# Nanobody design against a CarD-like protein from Blautia

The nanobody covered a surface of the Blautia CarD-like/TRCF RNAP-interacting domain-containing protein where N-terminal strands meet helices and a short loop. This patch mixes nonpolar side chains and exposed backbone with charges of both signs.

Target sequence: MFEKGACIVYGNTGVCRVEEIGPLSNIRGSHPGKIYYKLSPIRTGGTIYIPVDSDMFMRPVMTREEADALIWRMPKICERVCSSRDQRVLNEHYKASLRTHSCEELVRLIKSVYVKNRRLIKNGKKAGKTDLEYRKKAEMLLYEELGVALGIPFEEVKEYIVEQVKKMQKEL

Starting nanobody: EVQLQASGGGLVQAGGSLRLSCAASRSIAGIKRMGWYRQAPGKQRELVASIWDDGNTYYPDSVKGRFAISRDNAENTVYLQMNSLKPEDTAVYYCNTYSRNAYSFWGQGTQVTVSS

Here is the predicted structure of the unmutated complex.
Amino acid sequence: MFEKGACIVYGNTGVCRVEEIGPLSNIRGSHPGKIYYKLSPIRTGGTIYIPVDSDMFMRPVMTREEADALIWRMPKICERVCSSRDQRVLNEHYKASLRTHSCEELVRLIKSVYVKNRRLIKNGKKAGKTDLEYRKKAEMLLYEELGVALGIPFEEVKEYIVEQVKKMQKEL
Amino acid sequence: EVQLQASGGGLVQAGGSLRLSCAASRSIAGIKRMGWYRQAPGKQRELVASIWDDGNTYYPDSVKGRFAISRDNAENTVYLQMNSLKPEDTAVYYCNTYSRNAYSFWGQGTQVTVSS
Repeated sequence: MFEKGACIVYGNTGVCRVEEIGPLSNIRGSHPGKIYYKLSPIRTGGTIYIPVDSDMFMRPVMTREEADALIWRMPKICERVCSSRDQRVLNEHYKASLRTHSCEELVRLIKSVYVKNRRLIKNGKKAGKTDLEYRKKAEMLLYEELGVALGIPFEEVKEYIVEQVKKMQKEL
Repeated sequence: EVQLQASGGGLVQAGGSLRLSCAASRSIAGIKRMGWYRQAPGKQRELVASIWDDGNTYYPDSVKGRFAISRDNAENTVYLQMNSLKPEDTAVYYCNTYSRNAYSFWGQGTQVTVSS
């Protein structure tokens, strides 16, 4: 059970703060005796009420140490490109990655789209709209969580990662 | 829970320079990231510079090459050197730090006015 003030990853919404924990007696349709989290997405705004015993995915935001370890591993995470021309197969490939709720899989998705797009450009083609949409979603989820874990604003996270990876490669 | 105080603003002609200071109430040596934002009347607050604990920096394109952020851990101070100032740089400038769990700590602002 998460505590008030904690930051959690909530489904594919992203990082939310637990604002309150308690019953929702003044909300129509709430179940008497059920306890809810009141969640606030940290970037998109709004409010989410979810029972504490819900089947929805929830986990703590990673620690600073886990975030540092992930960044250290990023150059070694292998892409997994999906080249299918069937949009249903392509969408399911990306949705399966997002359903892991794993930042390593988000990195893999981002790297996979990068490699795929480079190949398309070399062949005189443009990046696919589906690929770009899923890359953007994966980037938003990844950078949001890493920013919270590291204490770095969302808009700085990508460049921070690039600089950290450069430093590690220079030290090898 | 650091307290930040920005200073060094003023009136300057276009093409001129200013150096802003942000004094911290405690040591900044352990602070991962310090930054400067600005807010013009009727606009949202926007990032203009960041410096991380390893000395690396980040700038948005609107100020890249004209502004330079630095930190002096011995003086517990972060600086913003602003060169080649333009009237569109007119704003209240704020320094801040950003902690884990998305908490932000802000200094009081200092007014920068660039006349044409």

All structures and outcomes here were computed, and none was measured. Each design was made from the best one so far, called the parent, and compared with it. Every change was in the binder, whose numbering is sequential and follows no antibody scheme.

## 1. Y98G

Y98G in CDR3 was predicted to destabilize the complex severely. The tyrosine had rested against target loop residues G151, I152 and P153. Glycine offers no side chain to cover that surface, which may explain why the binder could not be placed reliably.

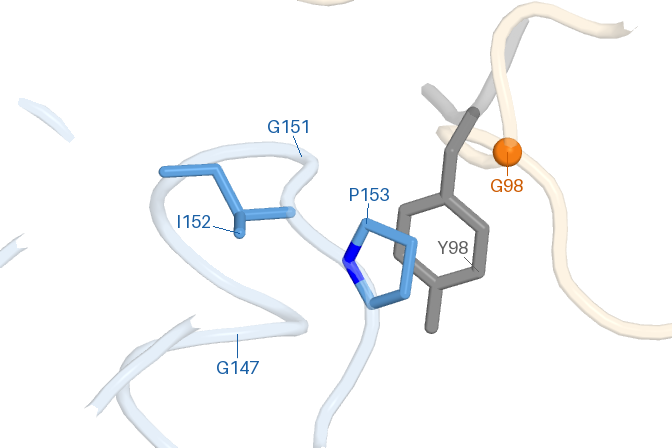
Y98G is overlaid on the parent's pose near target G151, I152 and P153, with the old side chain gray, the new residue orange and target residues blue. Throughout, dashed lines are the polar contacts of just the one model drawn; a bond that most other predictions lack is treated as absent in the text.

## 2. K32L

With K32L in CDR1, predicted affinity increased greatly, and this design became the parent. The lysine had touched target I152 and hydrogen-bonded to Y160, but lay near the target's positive R64. Leucine settled against target G151, and removing the repulsion probably helped.

The binder also shifted. Its R33 moved from target P153 to G151, while framework Y37 gained packing and a hydrogen bond with target E156, replacing contacts from binder L47 and S50.

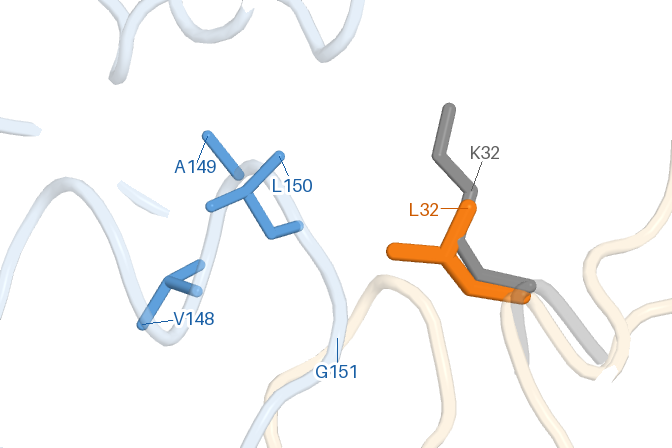
K32L is shown near target V148, A149, L150 and G151, with the old binder overlaid on the new pose.

## 3. R33Y+D54S+A102Y

Predicted affinity decreased sharply with R33Y+D54S+A102Y, one change in each CDR, and no dependable pose emerged. Binder R33 and D54 had formed salt bridges with target E156 and R64, respectively, while binder A102 fitted against target I42 and V148. Lost charge pairing or crowding could each have contributed.

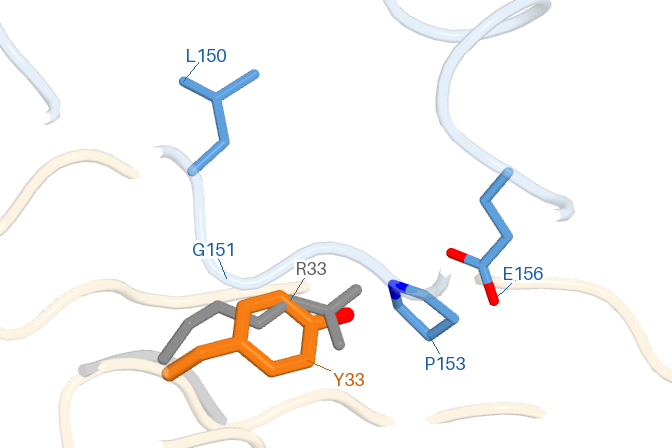
R33Y is overlaid on the parent's pose near target G151, P153 and E156.

## 4. Y98G+S99D+Y103R

The CDR3 changes Y98G+S99D+Y103R were predicted to stabilize the complex, and all were carried forward. Binder Y103 had packed against and hydrogen-bonded to target R17. Arginine kept the packing, despite the like charge, and added a salt bridge to target E19. Binder G98 only grazed target G151, and D99 brushed target V148, where serine had made no lasting contact. Binder R33 gained packing against target I152.

The new salt bridge plausibly helped, but no change was isolated. Y98G, harmful alone in the starting design, was tolerated alongside these changes and L32.

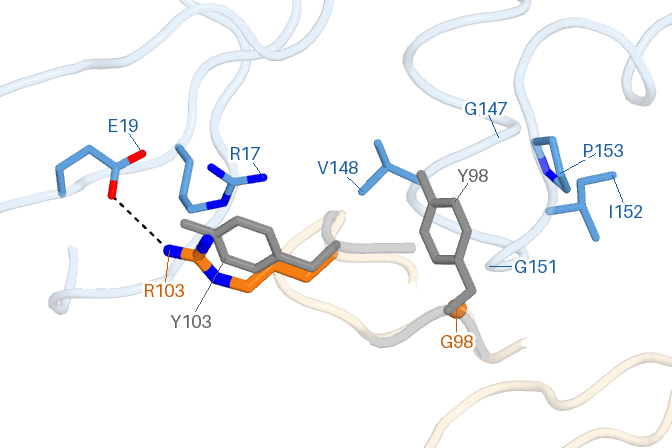
Y98G and Y103R are shown with target R17, E19, V148, G151, I152 and P153.

## 5. R33I

R33I in CDR1 caused a large decrease in predicted affinity. Arginine had lain along target G151 and I152 and hydrogen-bonded to the G151 backbone. The shorter, branched isoleucine side chain cannot donate that bond, a likely reason that no convincing pose was found.

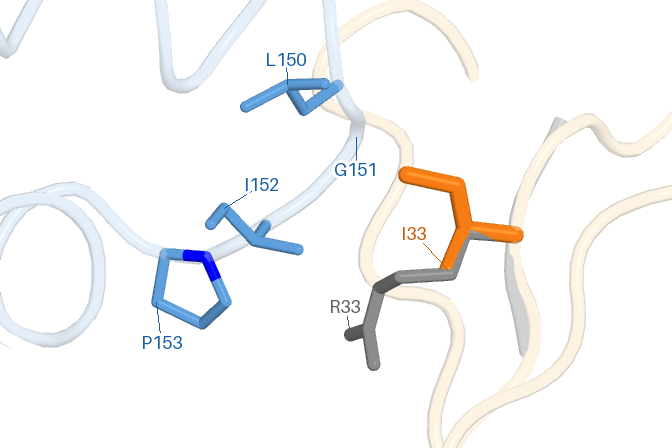
R33I is overlaid on the parent's pose near target L150, G151, I152 and P153.

## 6. D54Y

D54Y in CDR2 was predicted to destabilize the complex. Tyrosine packed against target R64 but gave up aspartate's salt bridge to it, and the bridge between binder R103 and target E19 also disappeared. Aromatic packing apparently did not repay those losses.

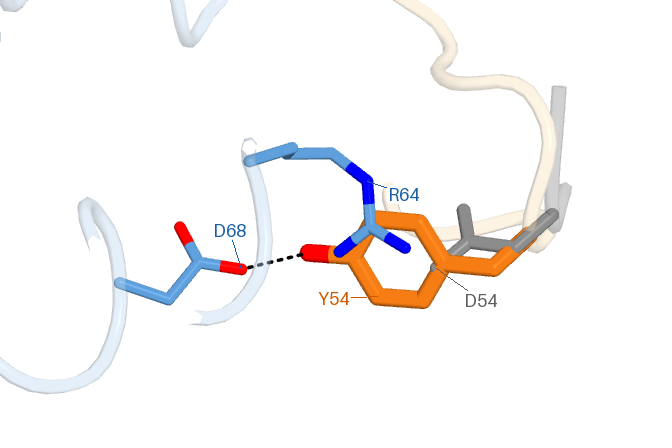
D54Y is shown with target R64 and D68.

## 7. D54N+G98L+R103W

For D54N+G98L+R103W, predicted affinity decreased steeply, and the binder's placement became uncertain. Neutral residues at binder positions 54 and 103 could not keep the salt bridges to target R64 and E19, while leucine added bulk beside target G151. Their separate effects were unresolved.

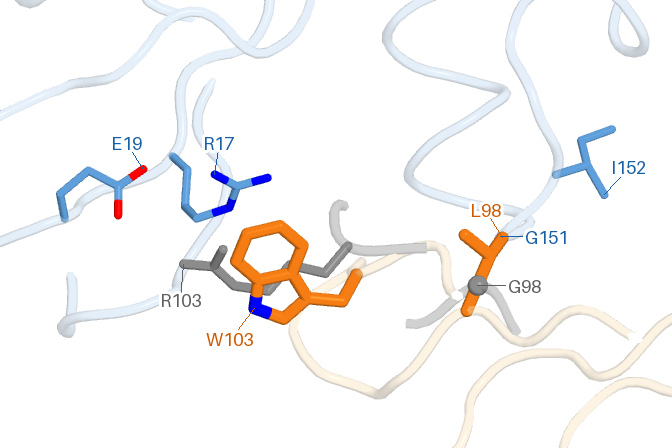
R103W and G98L are overlaid on the parent's pose near target R17, E19, G151 and I152.

## 8. G30S

G30S in CDR1 left predicted affinity essentially unchanged, and the parent was kept. Neither glycine nor serine made a persistent contact with the target, consistent with a position outside the interface.

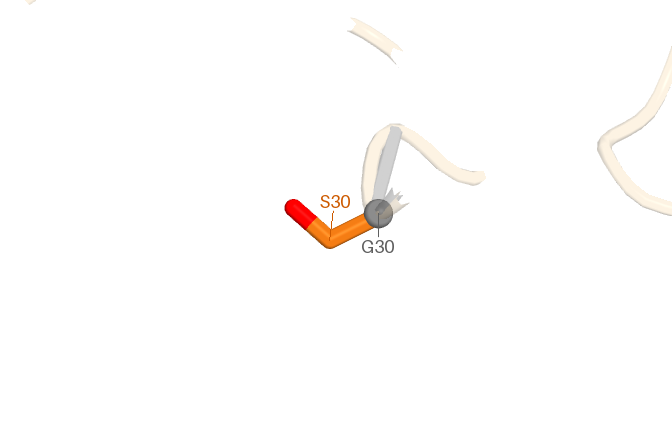
G30S is shown with no target residue near enough to draw.

## 9. D54T+Y58F+N101L

Together, D54T+Y58F+N101L were predicted to destabilize the complex greatly, leaving no reliable pose. Threonine removed the charge facing target R64. Binder Y58 had leaned on target Y160 and E163, and phenylalanine kept its ring without the hydroxyl. Binder N101 had touched target G5 and bonded through its backbone to target R17. The lost charge was a plausible cause, though not a separable one.

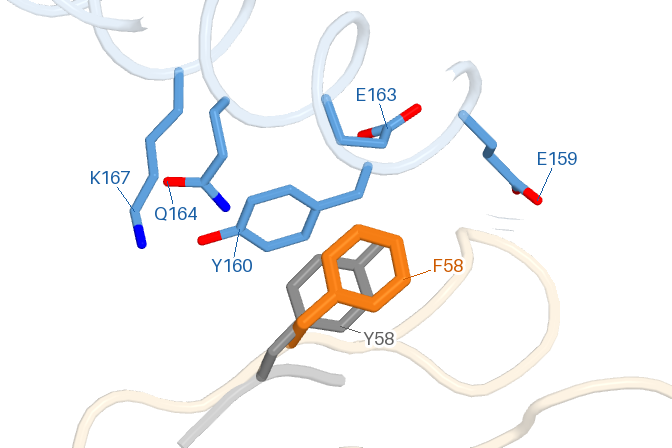
Y58F is shown with target E159, Y160, E163, Q164 and K167.

## 10. R100Y

Predicted affinity decreased greatly with R100Y in CDR3, and the binder had no well-defined placement. The arginine had only skimmed target C7 and V148, so its contacts did not explain a loss this large.

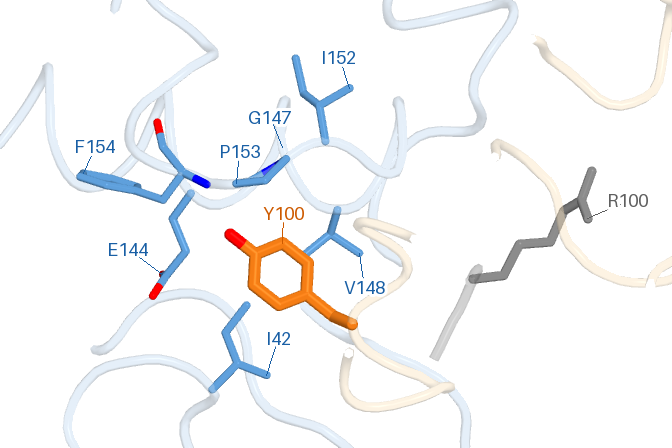
R100Y is overlaid on the parent's pose near target I42, E144, V148 and F154.

## 11. L32P+D54E+G98S

L32P+D54E+G98S was predicted to destabilize the complex strongly. Binder L32 had contacted target R64, L150 and G151, whereas proline kept only G151. Binder E54 retained the salt bridge to target R64 and added a hydrogen bond to Y160, while binder S98 lightly touched the target loop.

The pose shifted, moving binder R33 from target G151 toward P153 and E156. At target E156, binder Y37 lost its packing and binder S50 regained a hydrogen bond. A poorer fit around target G151, including loss of the bond to its backbone, may have outweighed the new contacts.

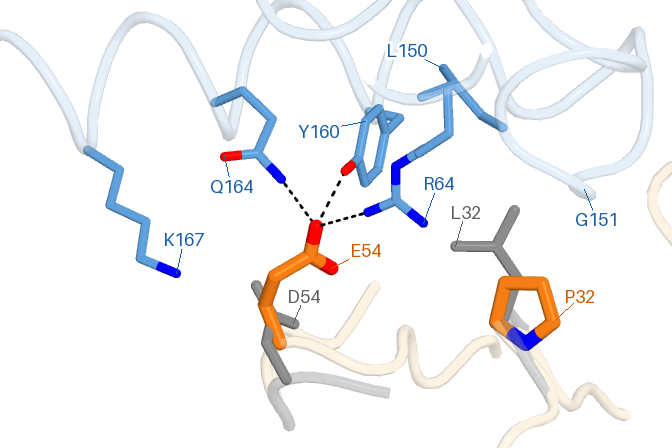
L32P and D54E are shown near target R64, L150, G151 and Y160, with the old binder overlaid on the new pose.

## 12. D54E

D54E alone sharply decreased predicted affinity and gave no trustworthy pose. Glutamate keeps the charge that paired with target R64 but is one methylene longer. It had reached that arginine in the shifted pose of design 11, so the parent's geometry seemed to need aspartate's length as well as its charge.

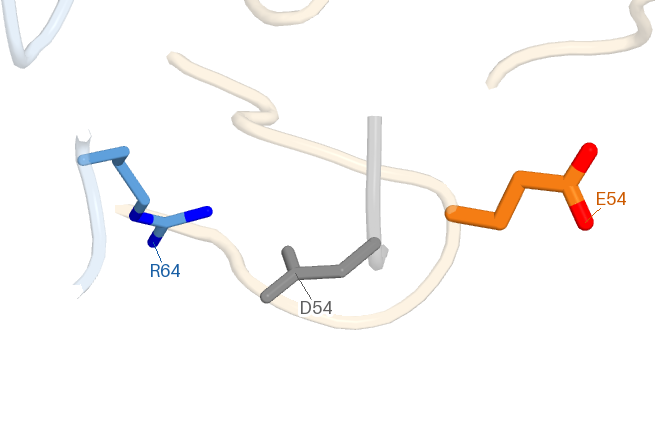
D54E is overlaid on the parent's pose beside target R64.

## 13. D54G+N101E+R103Y

A large destabilization was predicted for D54G+N101E+R103Y, with no credible bound arrangement. The binder lost its charged partners for target R64 and E19, and gained an acid where its N101 had met target G5. As in design 7, losing both salt bridges offered a possible explanation.

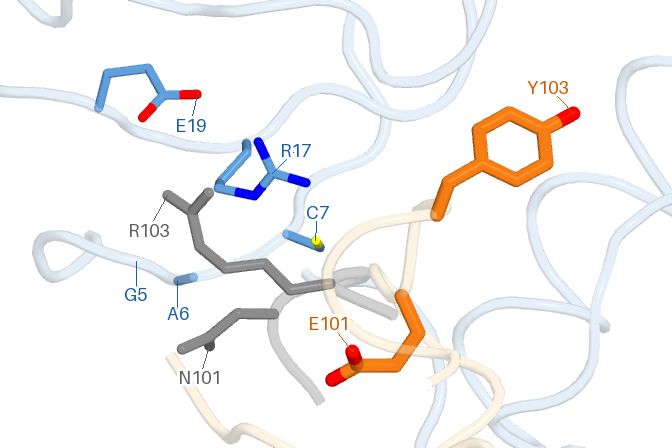
R103Y and N101E are overlaid on the parent's pose near target G5, C7, R17 and E19.

## 14. R33Y+D99E+R103A

With R33Y+D99E+R103A, predicted affinity decreased greatly and the pose was unresolved. The replaced arginines had bonded to the target's G151 backbone and E19 side chain, whereas binder D99 had scarcely reached target V148. The arginines were the likelier causes, although design 10 showed that light contact need not mean low importance.

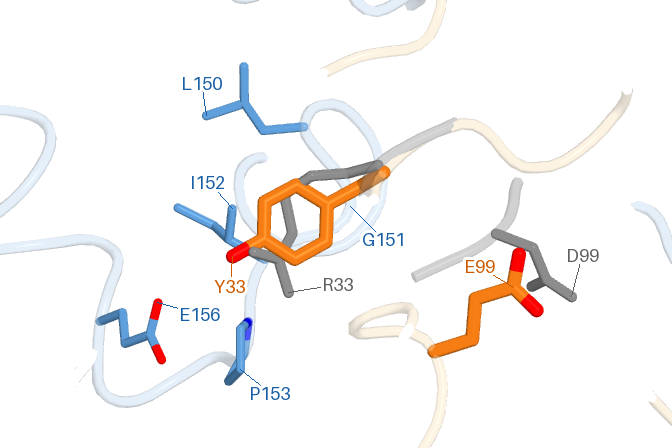
R33Y and D99E are overlaid on the parent's pose near target G151, I152, P153 and E156.

## 15. W52N+D53Q+A102Y

W52N+D53Q+A102Y was predicted to destabilize the complex severely, and no secure pose remained. In CDR2, W52 had packed against target R64 and Y160 and hydrogen-bonded to the L150 backbone, a span asparagine would struggle to match. Binder D53 had only brushed target R64. Tyrosine at binder position 102 may have crowded target I42 and V148, but was never tested alone.

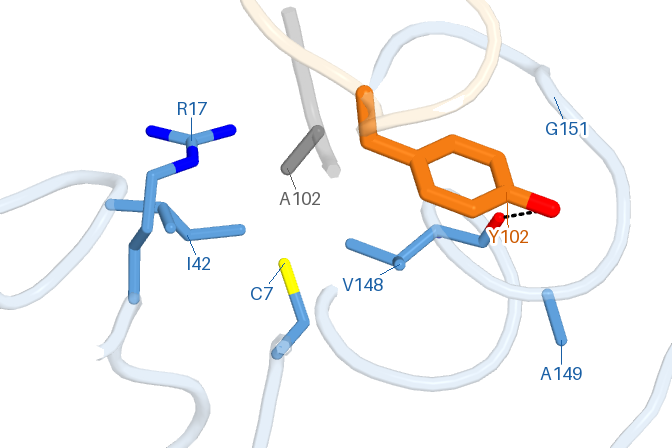
A102Y is shown with target C7, R17, I42 and V148.

## The resulting nanobody

Design 4 was the best overall. It carried K32L+Y98G+S99D+Y103R, with a confidently modelled interface and much higher predicted affinity than the start.

Final sequence: EVQLQASGGGLVQAGGSLRLSCAASRSIAGILRMGWYRQAPGKQRELVASIWDDGNTYYPDSVKGRFAISRDNAENTVYLQMNSLKPEDTAVYYCNTGDRNARSFWGQGTQVTVSS

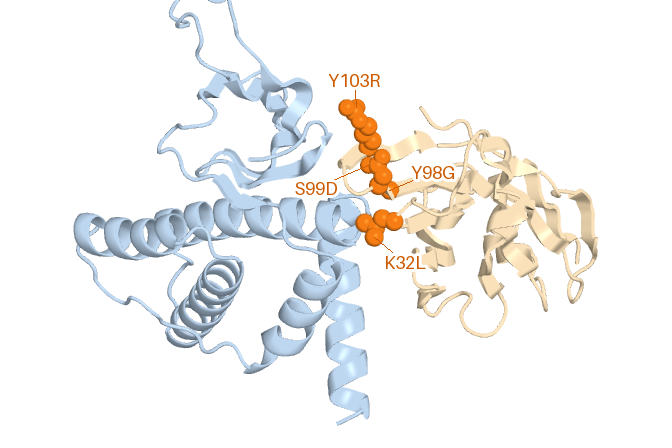
The final complex is shown with the target pale blue, the binder pale orange and side chains that differ from the start as orange spheres.

## What the predictions favored

Around target L150, G151 and I152, the predictions favored leucine at binder position 32 and an arginine at 33 that could bond to the target backbone. They also favored complementary charges: a short acid at binder 54 for target R64 and, less directly supported, arginine at binder 103 for target E19. Binder R100 was preferred over tyrosine for unclear reasons.

Other modelled contacts were never tested singly. Binder aromatics Y37, W52 and Y58 covered the helical surface bearing target E156, R64 and Y160. The backbone of binder N101 and A102 bonded to target R17, with the small alanine tucked against target I42 and V148.

The predictions argued against lysine at binder 32 near target R64, against replacing binder R33, and against lengthening or neutralizing binder D54.